# Shaping a minibinder for a ricin B lectin domain

The target is a ricin B lectin domain-containing protein from Actinomycetes, or possibly one domain of it. Its site consists of short stretches of strand and the loops around them.

Target sequence: MRSIRIPALIAASVLAATGMATGTAQSHDKSPAPAAVPLWRSLAGHEKCVGLADNGSTANGTDLVVWDCHGNYDQRWAAGAPAGLIQSLAAANKCVGLANNGSTANGTRLVVWDCHGNFDQQWAVHSDNSVRSQAAANKCVGLANNGSTANGTRLVIWDCHGNYDQRWRFGF

Starting binder, 75 residues: MKKYSDEEIELVKSYIEFAKKNIEANKESIEKTKAADKDPELKKRTIEAFEFFIELFKAFKKANEELLKEMLEAN

Folding the sequences together gives this model.
Amino acid sequence: MRSIRIPALIAASVLAATGMATGTAQSHDKSPAPAAVPLWRSLAGHEKCVGLADNGSTANGTDLVVWDCHGNYDQRWAAGAPAGLIQSLAAANKCVGLANNGSTANGTRLVVWDCHGNFDQQWAVHSDNSVRSQAAANKCVGLANNGSTANGTRLVIWDCHGNYDQRWRFGF
Amino acid sequence: MKKYSDEEIELVKSYIEFAKKNIEANKESIEKTKAADKDPELKKRTIEAFEFFIELFKAFKKANEELLKEMLEAN
Repeated sequence: MRSIRIPALIAASVLAATGMATGTAQSHDKSPAPAAVPLWRSLAGHEKCVGLADNGSTANGTDLVVWDCHGNYDQRWAAGAPAGLIQSLAAANKCVGLANNGSTANGTRLVVWDCHGNFDQQWAVHSDNSVRSQAAANKCVGLANNGSTANGTRLVIWDCHGNYDQRWRFGF
Repeated sequence: MKKYSDEEIELVKSYIEFAKKNIEANKESIEKTKAADKDPELKKRTIEAFEFFIELFKAFKKANEELLKEMLEAN
């Protein structure tokens, strides 16, 4: 087997370099740190990661879905930026946004789109593990199909309810 | 006897090139944002986000360049 695990090693190296503040025992160590190449993990399912539908397509309008974690670029997300933009690492200049012209109605799909920075591309990662839209109050990223973690389940915006299908972690 | 395979070295080189592409794409996004007919405060915050991503990919590029140097010297 010639499988190369360099992405995880390199991601750890970059993460260590960006986190040289040691991060020990301080209250900031309890908050998710932005990471250069983290996976976006569901806390509702075993080893389920946010990726892109259509075999990892980065075309505008491609759905975000959960899938078994494989760690390829379409499951790698750069978060923690000012204004709360989240970029896909599968292609340059693609950000997480909302379908239907940025609608915040319950059930609206999360999609990738060319980064423009409008409020429908602005997110807040909270200490309660929610990812919240900055386009409307009390709207959280969750899972369609009643919170299913089956492969291919789309990410949607919904009123925040605090269940595990609305809890996420950016990490390795 | 090599410590690092050719495949491992090429993967690290590919990460350096990926970082370069992302730095340039974010620079282009800044220029597009400056030219856009949008609220000035929104433009400012958006540009700050792209600047953050540029610095992130610069750090990623630098870490991989240092790793590549160590890999080549060990071989």

The binder's first helix lies along target Y73, L89 and A92, and its second covers target A78 to Q87. The loop between them reaches target H116 and N118. Each variant is compared with the parent sequence, meaning the best design so far. Nothing here is measured in a lab: structures and outcomes alike are computed.

## The two helices

Does V12F+A49I make the binder–target association less stable? Yes, it is predicted to be much less stable. Binder V12 only grazes target I10, while binder A49 rests on target L85. The variant cannot be placed reliably. Isoleucine may fit poorly at 49, but either mutation could be responsible.

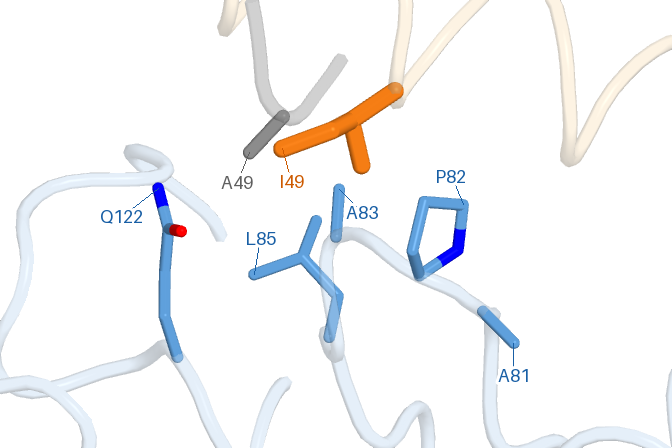
A49I beside target A81, P82, A83 and L85, with the old side chain gray, the new one orange and target residues blue. Dashes in these pictures mark polar contacts in a single prediction; the text counts only contacts that most of the models share.

Would S29N bind any differently from the parent sequence? Yes, more weakly, by prediction. Binder S29 hydrogen-bonds to target N93. With asparagine no dependable pose emerges, perhaps because the longer side chain does not suit that spacing.

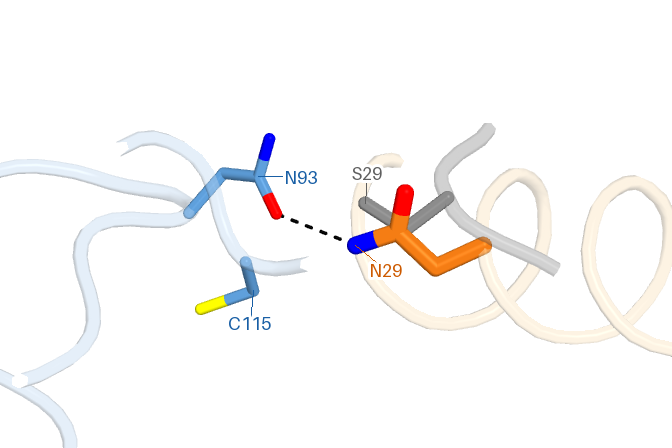
S29N near target N93 and C115.

Would you expect F18H+F52Y to destabilise the complex? No, the modelled complex is stabilised, and this becomes the parent sequence. Binder residue 18 keeps target Y73 but loses L89, while 52 still lies against target G80, A81 and P82. As the pose shifts, binder N22 gains hydrogen bonds to the backbone of target L89 and A92, and binder S29 loses its bond. More polar rings may suit these loops, though neither mutation is tested alone.

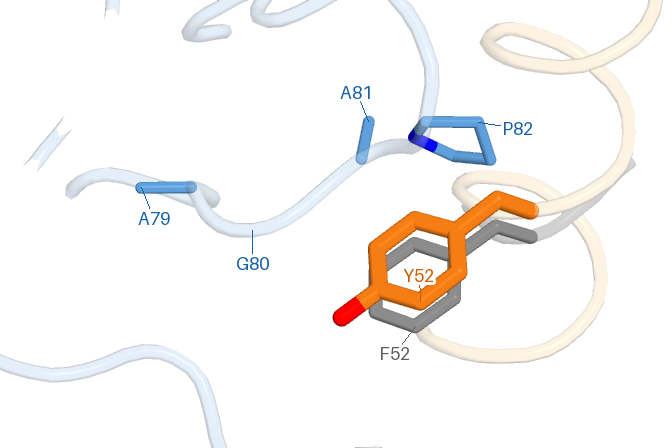
F52Y against target A79, G80, A81 and P82.

## The connecting loop and its flanking helices

What consequence does K38R have? Predicted binding becomes weaker. Like lysine, arginine hydrogen-bonds to target N118 and the backbone of H116. The cost may lie elsewhere: the pose moves, binder N22 loses its bond to target L89, and binder T46 leaves target G117.

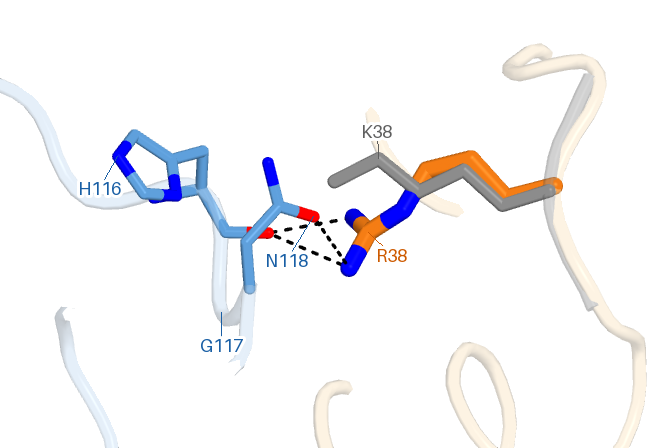
K38R near target H116, G117 and N118, with the old binder laid onto the new pose.

Is it true, as a colleague might suggest, that Y15F+K38M+F53K binds more poorly? Yes, far more poorly in the prediction, with no trustworthy pose. Binder Y15 touches target I6 and Y73 in the parent sequence. Methionine cannot replace the hydrogen bonds of binder K38, and lysine brings a charge to where binder F53 covers target A78, A81, L85 and Q87. Any of these changes could contribute.

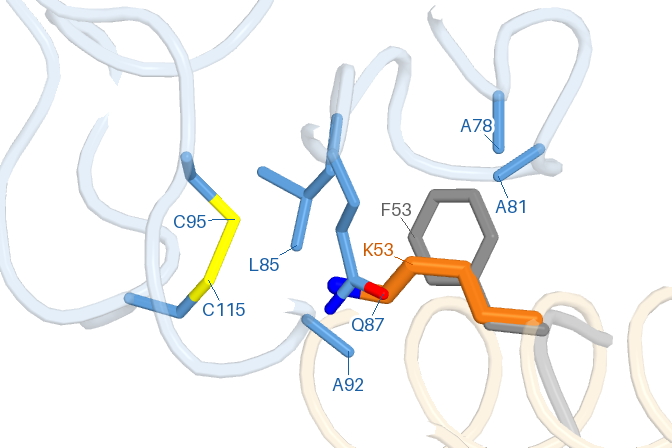
F53K laid onto the earlier pose, near target A78, A81, L85 and Q87.

Is L42Q beneficial, detrimental or neutral? Beneficial, as computed, so it is carried forward. Leucine, early in the second helix, leans on target N118, which glutamine hardly reaches. Binder Y15, F53 and F57 gain contacts with target R76, I86 and A78 respectively, although binder N22 and T46 lose some. A polar side chain may be more comfortable at this polar edge.

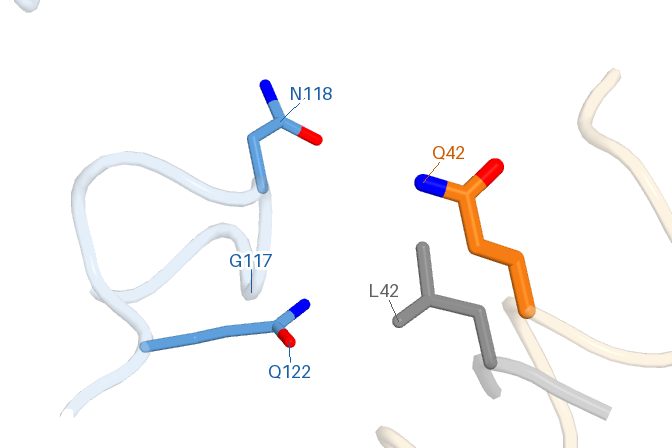
L42Q near target G117, N118 and Q122.

## The faces over target Y73 and L85

Does Y15R+E48H+F53L make the association less stable? Yes, predicted stability falls sharply, and the pose is uncertain. Binder Y15 now sits against target Y73, R76 and L89, hydrogen-bonding to R76 and the backbone of G71. Arginine there might be repelled by target R76. The variant also alters binder E48, which touches target P82, and removes the ring at 53, so the cause is unresolved.

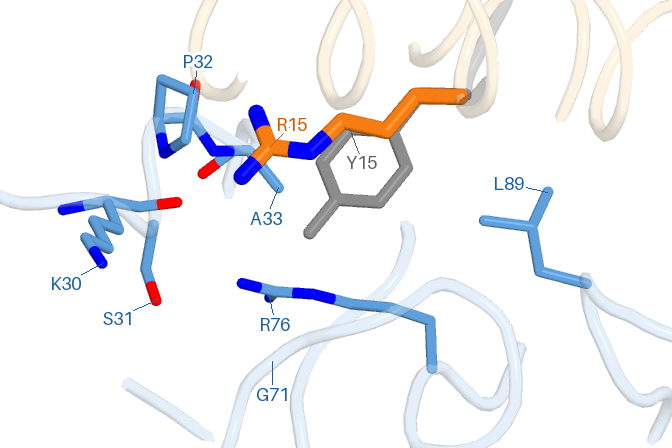
Y15R laid onto the earlier pose, near target G71, R76 and L89.

Would H18E+N22E+Y52K bind any differently? Yes, it is expected to bind much more weakly, and no convincing complex emerges. In the parent sequence, binder H18 and N22 hydrogen-bond to the backbone of target L89, and binder Y52 to that of target A79. Charged replacements plausibly suit these uncharged surfaces poorly.

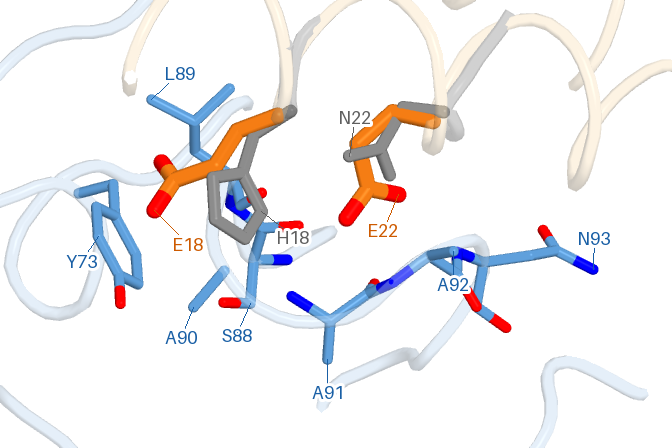
N22E and H18E laid onto the earlier pose, near target Y73, L89, A90 and A92.

Would you expect Y15E+L56Y to destabilise the complex? Yes, the modelled complex is greatly destabilised. Glutamate forms a salt bridge with target R76 and a hydrogen bond to Y73, but gives up G71 and L89. Binder residue 56 keeps target A78 and loses A36. The pose shifts and sheds other contacts, so a new salt bridge does not guarantee a gain.

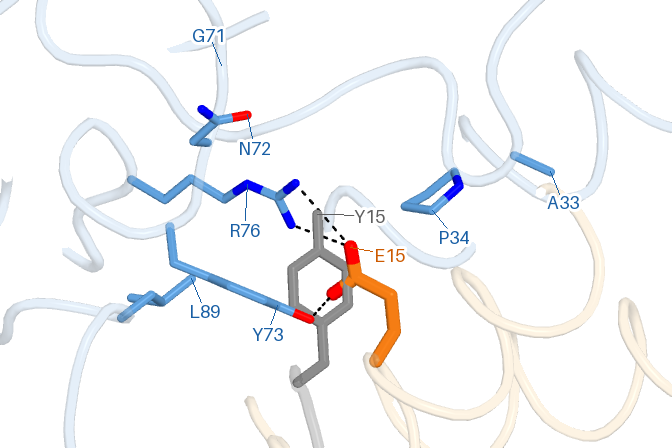
Y15E among target G71, Y73, R76 and L89.

What does Y15D do to binding? Predicted binding becomes much weaker. Aspartate touches and hydrogen-bonds to target Y73 but loses tyrosine's contacts with target G71, R76 and L89. In the shifted pose, binder A25 also leaves target A92 and N93. The new charge finds no positive partner, which may add to the cost.

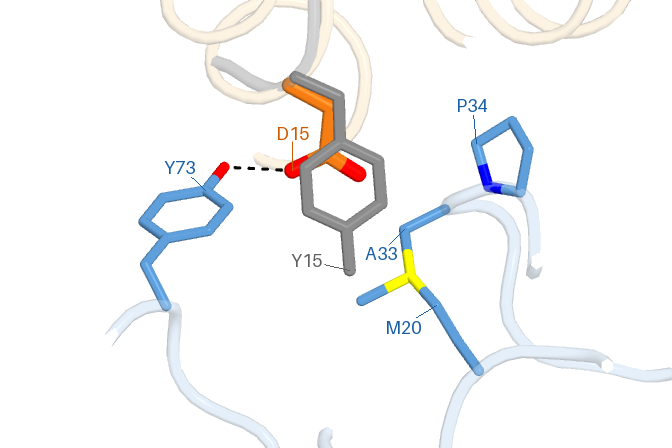
Y15D near target A33, P34 and Y73, with the old binder laid onto the new pose.

Suppose a colleague says A49T binds more poorly: do you agree? The prediction does, by a wide margin. Binder A49 sits against target L85, and with threonine the binder has no reliable placement. A branched side chain may be hard to accommodate in this parent sequence.

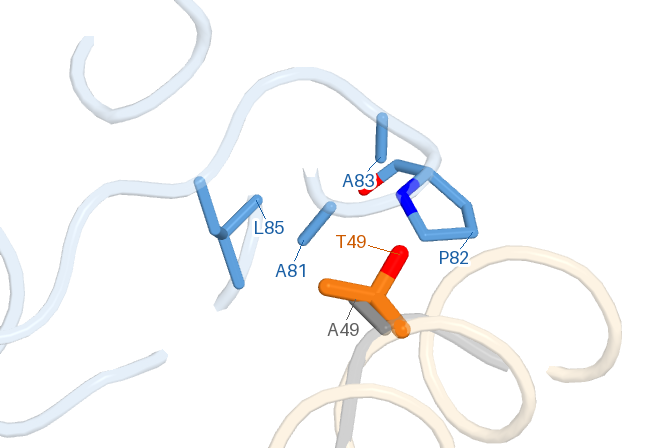
A49T laid onto the earlier pose, beside target A81, P82, A83 and L85.

Which label fits H18M+A49F: beneficial, detrimental or neutral? Strongly detrimental, as computed, with the pose unresolved. Methionine cannot reproduce binder H18's hydrogen bond to the backbone of target L89, and phenylalanine may be too bulky against target L85.

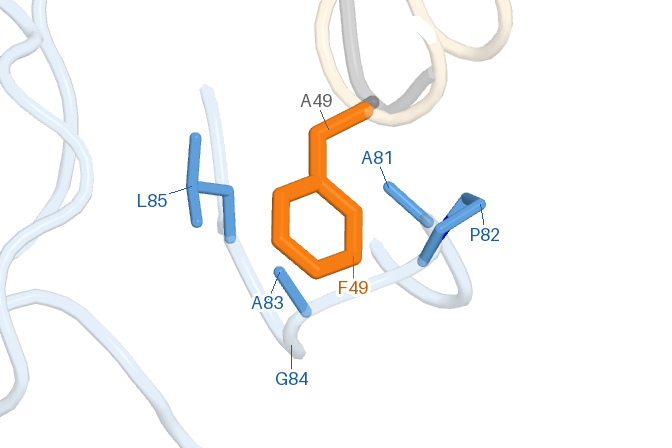
A49F laid onto the earlier pose, beside target A81 to L85.

Does N22P+K38R+A49T make the association less stable? No, it is predicted to be more stable, and all three mutations enter the parent sequence. Where alanine touches only target L85, binder T49 also meets G80, A81 and A83, hydrogen-bonding to the backbone of the latter two. Binder R38 keeps lysine's partners, while binder P22 gives up the bond to target L89. Binder R45 gains a bond to the backbone of target P82.

K38R and A49T each lower predicted binding when tried alone. Proline may adjust the first helix so that threonine can settle in, but no variant isolates that effect.

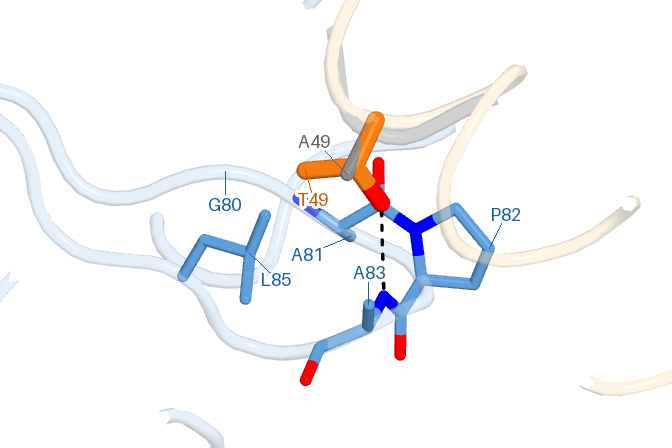
A49T against target G80, A81, A83 and L85, with the old binder laid onto the new pose.

Would K21R+F50N bind any differently? Yes, far more weakly by prediction, and without a credible pose. Binder K21 rests on target A92, and binder F50 on target L85 and C115. Losing that hydrophobic ring seems the likelier cause, though the mutations are not separated.

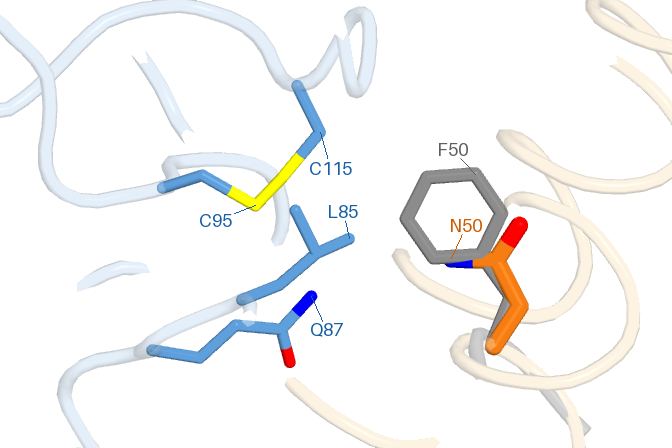
F50N laid onto the earlier pose, near target L85, Q87, C95 and C115.

Would you expect S14Q+Y15D to destabilise the complex? No, the modelled complex is stabilised, and both mutations are kept. Binder residue 14 makes little contact before or after. At 15, tyrosine's hydrogen bonds to target G71 and R76 give way to salt bridges with target R5 and R76 and a hydrogen bond to Y73. Unlike in the earlier Y15D variant, the shifted pose gives aspartate positive partners. That could reflect S14Q, the intervening mutations, or both.

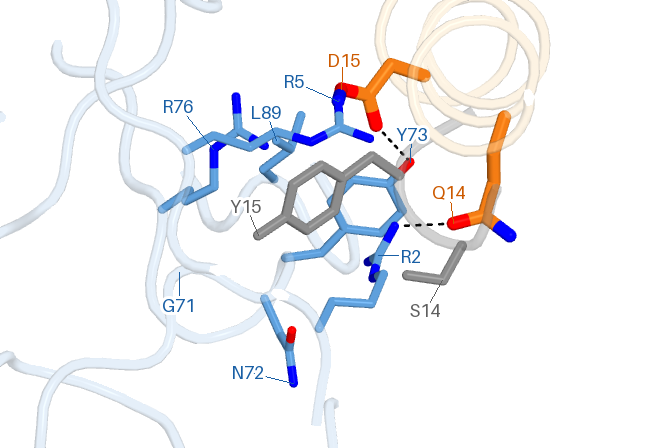
Y15D and S14Q near target R2, R5, Y73 and R76.

What consequence does T49M+F53Y+F57L have? Predicted binding becomes much weaker, and the binder's position is unclear. Methionine lacks the hydroxyl with which binder T49 bonds to the target backbone. Tyrosine adds a polar group where binder F53 meets target A78 and L85, and leucine shrinks the side chain spanning target V37, A78, L89 and A92. Each is a plausible cause.

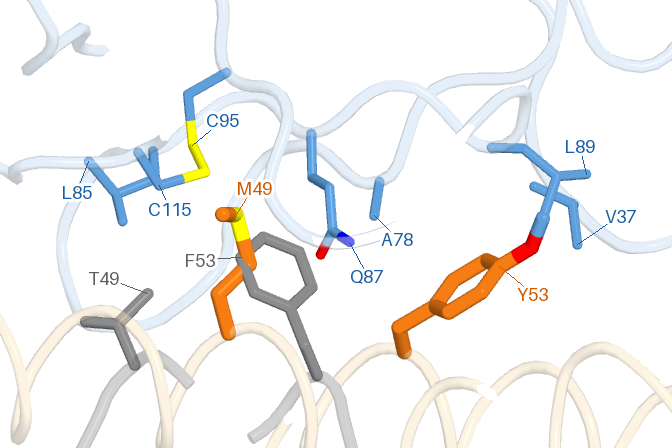
F53Y and T49M near target A78, L85, Q87 and L89.

## The whole interface

The best design carries S14Q+Y15D+F18H+N22P+K38R+L42Q+A49T+F52Y. It is predicted to bind far better than the start, with a confidently modelled interface.

Final sequence: MKKYSDEEIELVKQDIEHAKKPIEANKESIEKTKAADRDPEQKKRTIETFEYFIELFKAFKKANEELLKEMLEAN

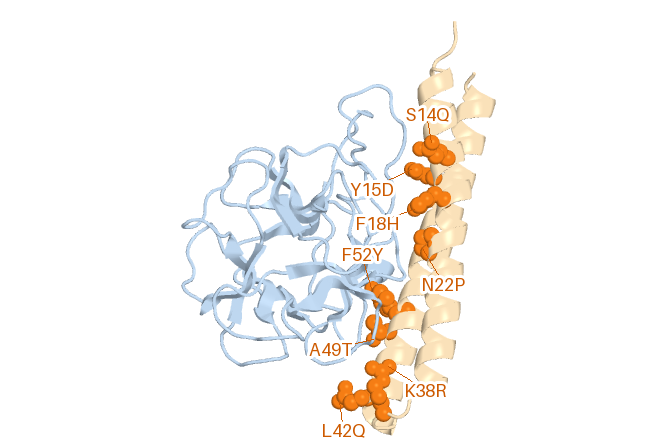
The final complex, with the target pale blue, the binder pale orange and side chains that differ from the start as orange spheres.

What does this target want? The predictions favor a hydrophobic face on the second helix, with binder F50, F53, F57 and F60 covering the patch around target V37, A78, L85 and L89. Around it, they favor side chains that hydrogen-bond to the target backbone, namely binder H18, R38, R45 and T49, along with a polar glutamine at 42. At binder position 15, they favor aspartate when it can reach target R5 and R76, and tyrosine otherwise.

They disfavor variants that replace the central phenylalanines, put bulky residues at binder position 49, or add charges at 18, 22 and 52, although that evidence comes from combined mutations. Binder D15, R38 and T49 are favored only in combination with other changes, so avoid transferring them singly.